# Mutations in a minibinder directed at a cyanobacterial DUF218 protein

An isoleucine stood out among the mostly polar helical residues of the binding site, which was flanked by loops. The target was a DUF218 domain-containing protein from Cyanophyceae, and the binder had 68 residues.

Target sequence: MVSHVVVTEGLVFREDLAQHYFLSNYFEAVLKQVLKQVSETEKVYISPGNCFDCPESEEDYAAKYLINSRPELKVFVPKTIKDRPYLDTFDNARLLRKWLEQQEQWPLGEVILYCNKPHALRSQLMFKLCGYNVQQVMTSYPELANRTMPLRLVFYHYLPAHLLYELVALVYNVIRFYQSKNSLKN

Starting binder: QELPEFDSLLDARNYGIDLIQGGAPPDPEIRRRLEHAVDSMERLAEDPTDRMMYETFRRYVESYLASL

In silico complex, binder last:
């Protein structure tokens, strides 16, 4: 039985829907893929993410989305101490693992990882480096029509800037992994 | 007739899902355990997300029990 792991992919402000913050189109596309692929008996783990000045976190909004759509799903939202002001993909993998260890559920068996298509390499690498048995990466990418986006997400829309961003982020996450390697041993 | 105690809303929810997925007919004991899980979720709900999770699960359990 495989475990499904969701990479958190951002929040945006949506005043037109009577809500101040909402799942980004990227994150919603990822969650729609989860709803299509997960069977009723399988478990879904949502990695810890950021709040982006919202009342709740990325993982809380994602859990609401999944449960409202398929209330029979076993959805796990980690209750971890977020030890940095901004969590990146390495933090998503690292903090979820720490929570799974506390719950005596580590290691997971085979993992299907869900993320945006541009994120796939970095997400797969960071989760594998954190010890996850990633068997498959299910990627999603939304249609771009009618978008309003925070500045921090604009890099995903411009191919050269997007590639540069992913390269820089990959190097930074690898450096962070080696800096934290001794704490994982402890 | 011991009923489990839960540390979190999601643990109570997962307990209820496991009962439903176990396939046992909803005899009075299964009904009692499902109602306990739902009541535990109500008591453990602290923020608006928790309350929505509780309400959604309560309706799911009610639909399940009514379908049998």
């Amino acid at each position: 039985m495989v475990s499904h792991v969701v990479v958190t992919e951002g929040l945006v402000f949506r005043e037109d829907l009577a809500q101040h913050y909402f799942l980004s189109n990227y994150f919603e596309a990822v969650l729609k893929q989860v709803l299509k692929q997960v069977s009723e008996t399988e478990k879904v783990y949502i990695s810890p993410g950021n709040c982006f000045d919202c009342p709740e976190s990325e993982e809380d909004y994602a859990a609401k989305y999944l449960i409202n759509s398929r209330p029979e799903l076993k959805v796990f939202v980690p209750k971890t101490i977020k030890d940095r002001p901004y969590l990146d993909t390495f933090d998503n993998a690292r903090l979820l693992r720490k929570w799974l260890e506390q719950q005596e559920q580590w290691p997971l068996g085979e993992v299907i990882l869900y993320c945006n298509k541009p994120h796939a390499l970095r997400s797969q690498l960071m989760f594998k480096l954190c010890g996850y048995n990633v068997q498959q990466v299910m990627t999603s990418y939304p249609e771009l029509a009618n978008r309003t986006m925070p500045l921090r997400l604009v890099f995903y829309h411009y191919l050269p800037a997007h590639l540069l961003y992913e390269l820089v982020a990959l190097v930074y996450n690898v450096i962070r992994f080696y800096q934290s390697k001794n704490s994982l041993k402890n | 007739q011991e009923l489990p105690e839960f540390d979190s809303l999601l643990d109570a929810r997962n307990y209820g899902i496991d009962l439903i997925q176990g396939g046992a007919p909803p005899d009075p004991e299964i009904r009692r355990r499902l109602e306990h899980a739902v009541d535990s979720m109500e008591r453990l709900a602290e923020d608006p997300t928790d309350r929505m999770m509780y309400e959604t699960f309560r309706r799911y359990v009610e639909s399940y029990l009514a379908s049998l």

All structures and outcomes were computed by prediction, and none was measured. Each trial was compared with the reference, the best design up to that point.

## Arginine 13 to lysine

Arg13, in the binder's first helix, lay against target Ile67 and hydrogen-bonded to the backbone of Pro71 and Leu73. With lysine in place, the binder was predicted to outperform the starting design, and it became the reference. Lys13 kept the same partners, while binder Asn14 gained a hydrogen bond to the target's Val75 backbone and binder Met53 reached target Lys64. The smaller charged group may have let the helix settle closer.

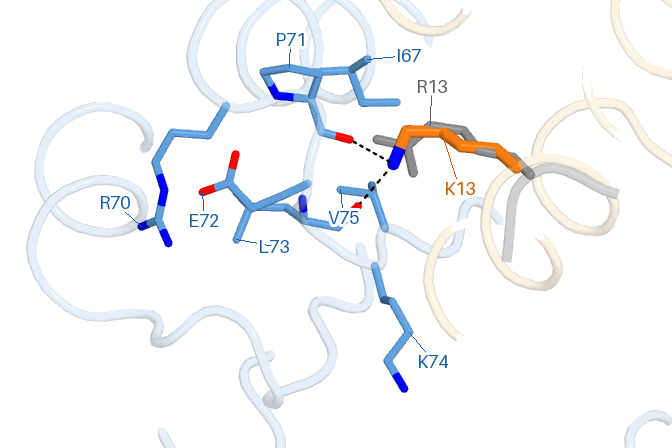
Arginine 13 to lysine beside target Ile67, Pro71 and Leu73, with the old side chain gray, the new one orange and target residues blue. Each close-up shows one of several predicted models, with close polar atoms joined by dashes; the text goes by what most predictions agree on, which may be fewer bonds.

## Asparagine 14 to glutamate

Besides its bond to Val75, binder Asn14 touched target Lys74. The glutamate variant was predicted to bind far worse and was discarded. No reliable pose emerged. Glutamate is longer and cannot donate a side-chain hydrogen bond, so it probably suited this stretch of backbone poorly.

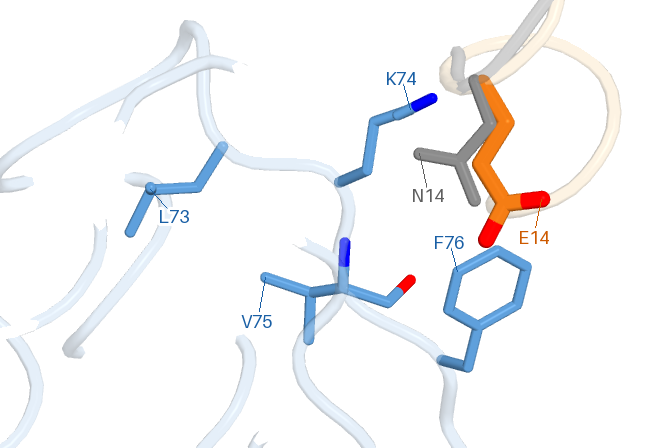
Asparagine 14 to glutamate, overlaid on the reference pose near target Lys74 and Val75.

## Proline 48 to glutamine

Pro48, in the binder's third helix, made no lasting contact with the target. Given glutamine, predicted binding stayed level, and the reference stood. Gln48 also found no steady partner, which probably explained the tolerance.

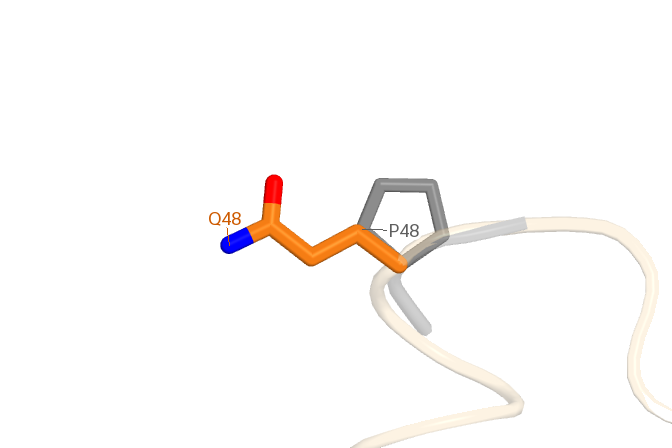
Proline 48 to glutamine, with the earlier binder overlaid on the new pose and no target residue close enough to draw.

## Isoleucine 17 to threonine

Ile17, in the first helix, rested against target Glu72 and Lys74. The threonine variant was predicted to match the reference and was not retained. Thr17 touched only Lys74, but binder Gln21 gained a hydrogen bond to the target's Glu72 backbone, perhaps offsetting the loss.

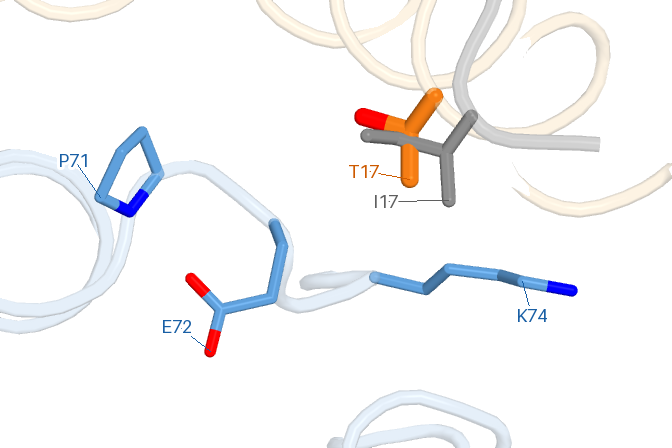
Isoleucine 17 to threonine beside target Glu72 and Lys74.

## Lysine 13 to proline and methionine 53 to leucine

Binder Lys13 held the target's Pro71 and Leu73 backbone and touched Ile67, while Met53, in the third helix, covered target Ala63, Lys64 and Ile67. The double mutant fell far below the reference in predicted binding and was set aside. It had no dependable pose. Proline would remove the lysine's hydrogen bonds and could distort the helix, but this trial could not separate the mutations.

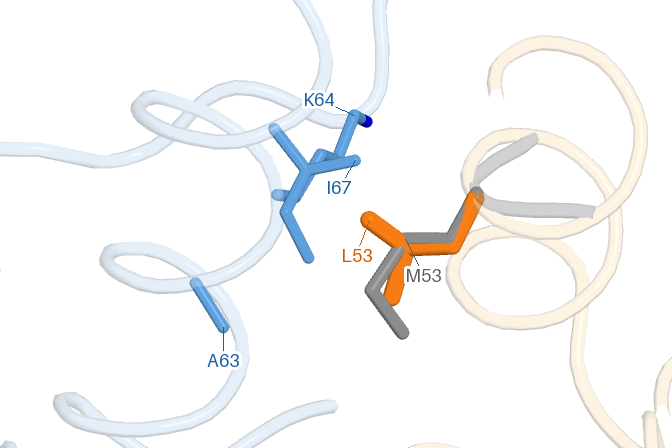
Methionine 53 to leucine, overlaid on the reference pose near target Ala63, Lys64 and Ile67.

## Threonine 56 to histidine

Thr56, in the binder's third helix, hydrogen-bonded to target Asn68 and touched Pro71. With histidine there, the modelled interface bound far worse, and the reference was unchanged. The binder could not be placed with confidence, possibly because the ring was too bulky for the space.

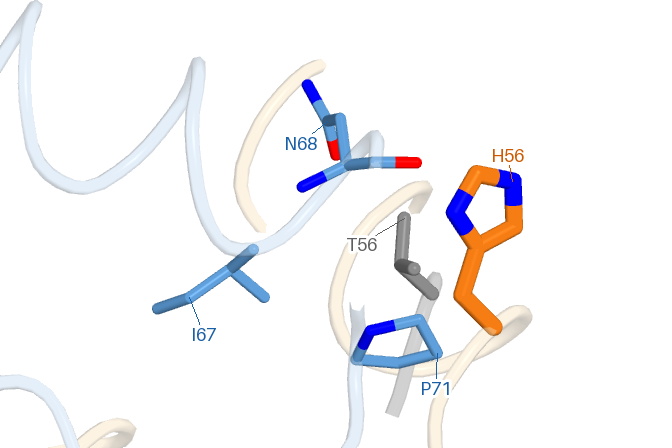
Threonine 56 to histidine near target Ile67, Asn68 and Pro71.

## Isoleucine 17 to valine

Binder Ile17 still lay against target Glu72 and Lys74. Given valine, predicted binding rose, and the variant became the reference. Val17 kept both contacts, and binder Gln21 again reached the target's Glu72 backbone. Valine and threonine may both have made room for that bond, but only valine preserved the packing against Glu72.

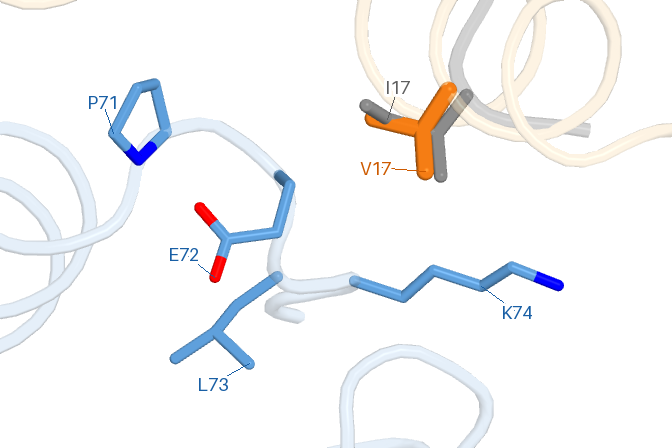
Isoleucine 17 to valine beside target Glu72 and Lys74.

## Leucine 10 to tyrosine

Leu10, in the first helix, touched only target Val77. With tyrosine in place, the binder was predicted to outperform the reference by a wide margin and replaced it. Tyr10 spanned target Ala63, Ile67 and Val77 and hydrogen-bonded to Asp60. Binder Asp18 moved against target Lys74, while binder Asn14 lost its packing on Lys74 and Phe76. The ring probably covered a nonpolar patch that leucine had left open, with the hydroxyl meeting its acidic edge.

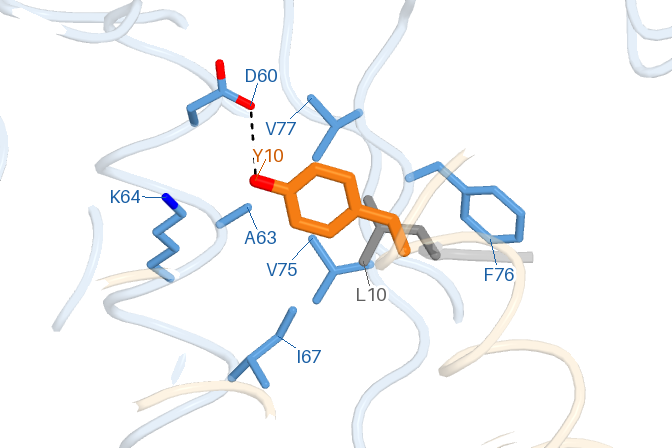
Leucine 10 to tyrosine among target Asp60, Ala63, Ile67 and Val77.

## Methionine 53 to isoleucine

Binder Met53 now lay across target Lys64 and Ile67. The isoleucine variant underperformed the reference in predicted binding and was not kept. Ile53 had the same partners; binder Asn14 regained contact with target Lys74, and binder Thr56 lost its packing against target Asn68. Branching near the backbone may have shifted the helix, although the contacts gave no clear explanation.

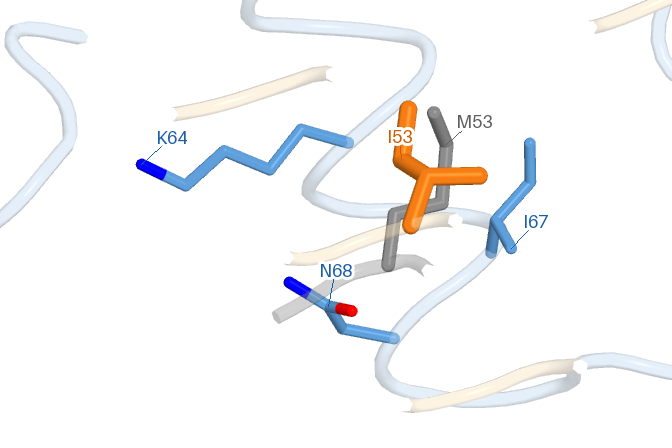
Methionine 53 to isoleucine beside target Lys64 and Ile67.

## Methionine 53 to tryptophan

The same methionine, resting on target Lys64 and Ile67, was next changed to tryptophan. The resulting interface was predicted to bind far worse, so methionine stayed. No credible pose was found, suggesting that the indole was too large to fit between the helices.

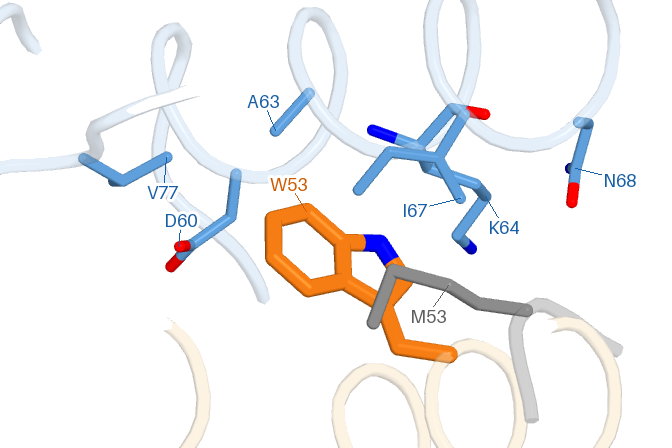
Methionine 53 to tryptophan near target Ala63, Lys64 and Ile67.

## Aspartate 18 to glutamate

Asp18, in the first helix, leaned on target Lys74 and formed a salt bridge with it. Given glutamate, computed binding stayed level, and aspartate was retained. Glu18 made the same contacts, the flexible lysine presumably accommodating either length of acid.

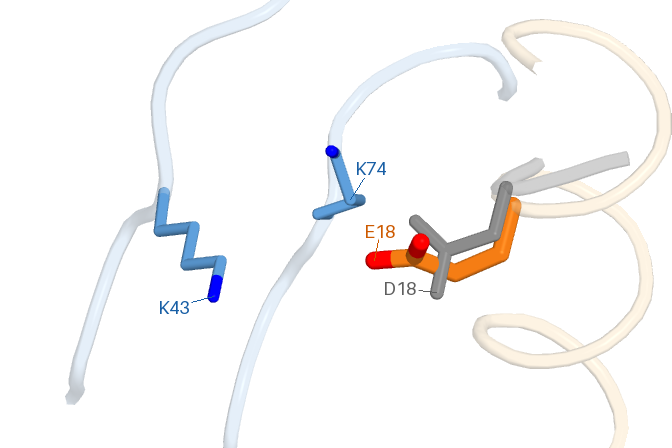
Aspartate 18 to glutamate near target Lys43 and Lys74.

## Glutamine 21 to valine

Gln21, further along that helix, hydrogen-bonded to the backbone of target Glu40 and Glu72. With valine in place, the binder was predicted to underperform the reference severely and was dropped. Val21 only grazed target Glu40 and Thr41. Binder Tyr10 lost its bond to target Asp60, and target Asn68 lost both its contact with binder Met52 and its bond to binder Thr56. The glutamine had apparently tethered two target loops, steadying the wider interface.

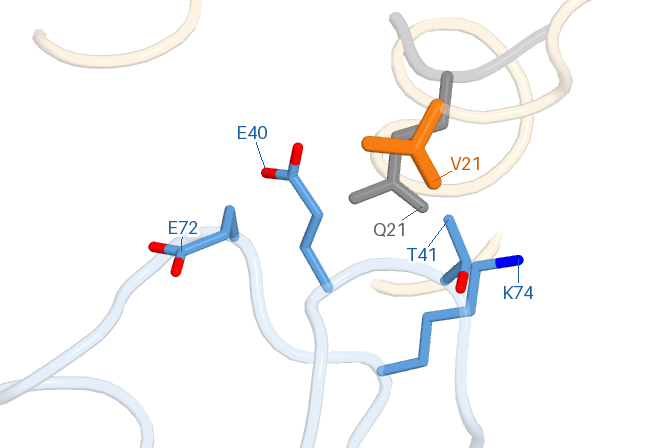
Glutamine 21 to valine near target Glu40, Thr41 and Glu72.

## Tyrosine 10 to glutamine and threonine 56 to asparagine

Binder Tyr10 joined target Asp60 to the patch of Ala63, Ile67 and Val77, while binder Thr56 bonded to target Asn68 and touched Pro71. Carrying both mutations, the binder was expected to bind far worse than the reference, which stood. Its placement was uncertain. Loss of the aromatic ring was a plausible cause, but neither mutation was tested alone.

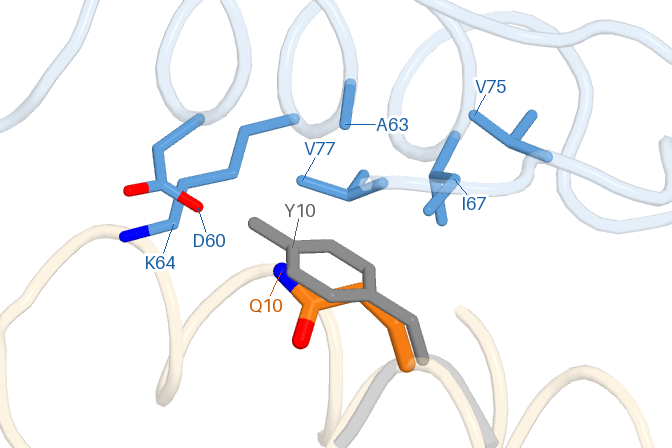
Tyrosine 10 to glutamine, overlaid on the reference pose near target Asp60, Ala63, Ile67 and Val77.

## Methionine 53 to leucine

Binder Met53 remained against target Lys64 and Ile67. The leucine variant was predicted to bind no differently and was not adopted. Leu53 kept both contacts, consistent with a preference for a medium-sized nonpolar side chain. This also pointed to proline as the problem in the earlier pairing with leucine, although the reference had since changed.

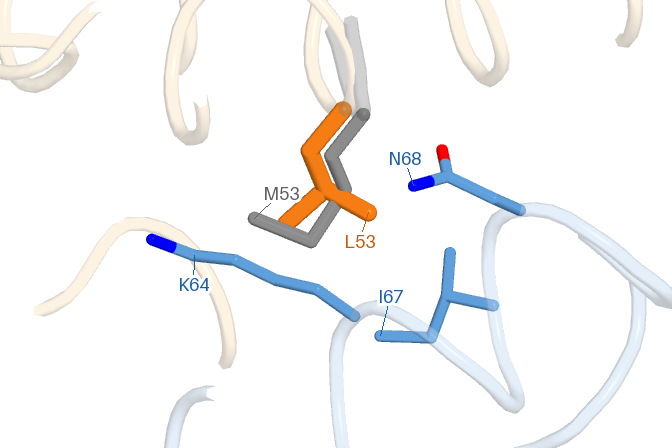
Methionine 53 to leucine beside target Lys64 and Ile67.

## Aspartate 50 to glutamine and methionine 53 to isoleucine

Asp50, in the binder's third helix, formed a salt bridge with target Lys64 but sat near the like charge of Glu56. Binder Met53 touched target Lys64 and Ile67. Given both mutations, predicted binding rose, and the variant became the reference.

Gln50 gave up the salt bridge and hydrogen-bonded to target Asp60, while Ile53 added contact with target Ala63. Binder Asp7 and Glu46 engaged target Lys79, and binder Asn14 touched target Lys74 again, though binder Tyr10, Lys13 and Asp18 each lost some packing. Because isoleucine alone had lowered predicted binding, the gain probably depended on glutamine, by itself or in combination. Removing a negative charge near the target's acids may have helped.

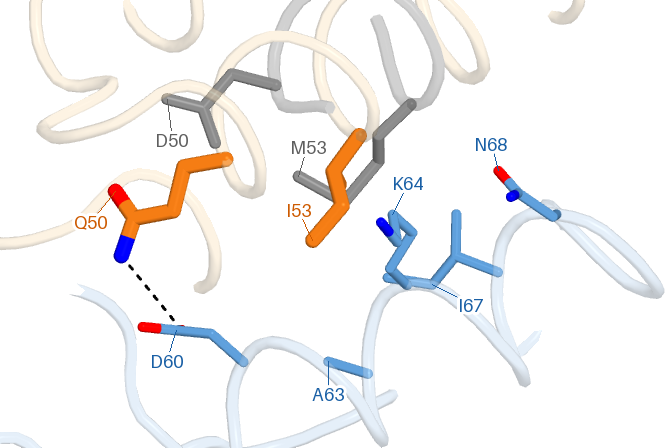
Aspartate 50 to glutamine and methionine 53 to isoleucine beside target Asp60, Ala63, Lys64 and Ile67.

## What the predictions favored

The best design carried Tyr10, Lys13, Val17, Gln50 and Ile53. It had a confidently modelled interface and was predicted to bind far better than the starting binder.

Final binder: QELPEFDSLYDAKNYGVDLIQGGAPPDPEIRRRLEHAVDSMERLAEDPTQRMIYETFRRYVESYLASL

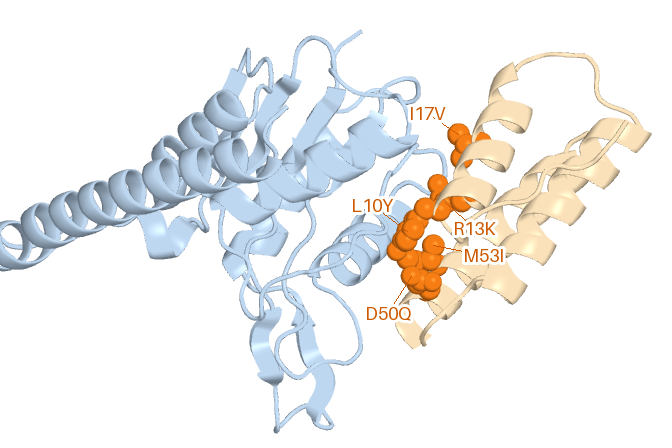
The final complex, with the target pale blue, the binder pale orange and the side chains that differ from the start as orange spheres.

On the binder's first helix, the predictions favored tyrosine at position 10, covering the target's nonpolar patch and reaching Asp60. They favored lysine at 13, asparagine at 14 and glutamine at 21, all bonding to target loop backbone. Target Lys74 was well served by a compact valine at 17 and either acid at 18.

On the third helix, they favored a small threonine at 56 facing target Asn68 and a medium-sized nonpolar residue at 53 over target Ile67. Methionine or leucine suited 53, while isoleucine was favored only alongside a neutral glutamine at 50. The predictions argued against rings at 53 or 56, an acid at 14, a short nonpolar residue at 21 and, less certainly, proline at 13.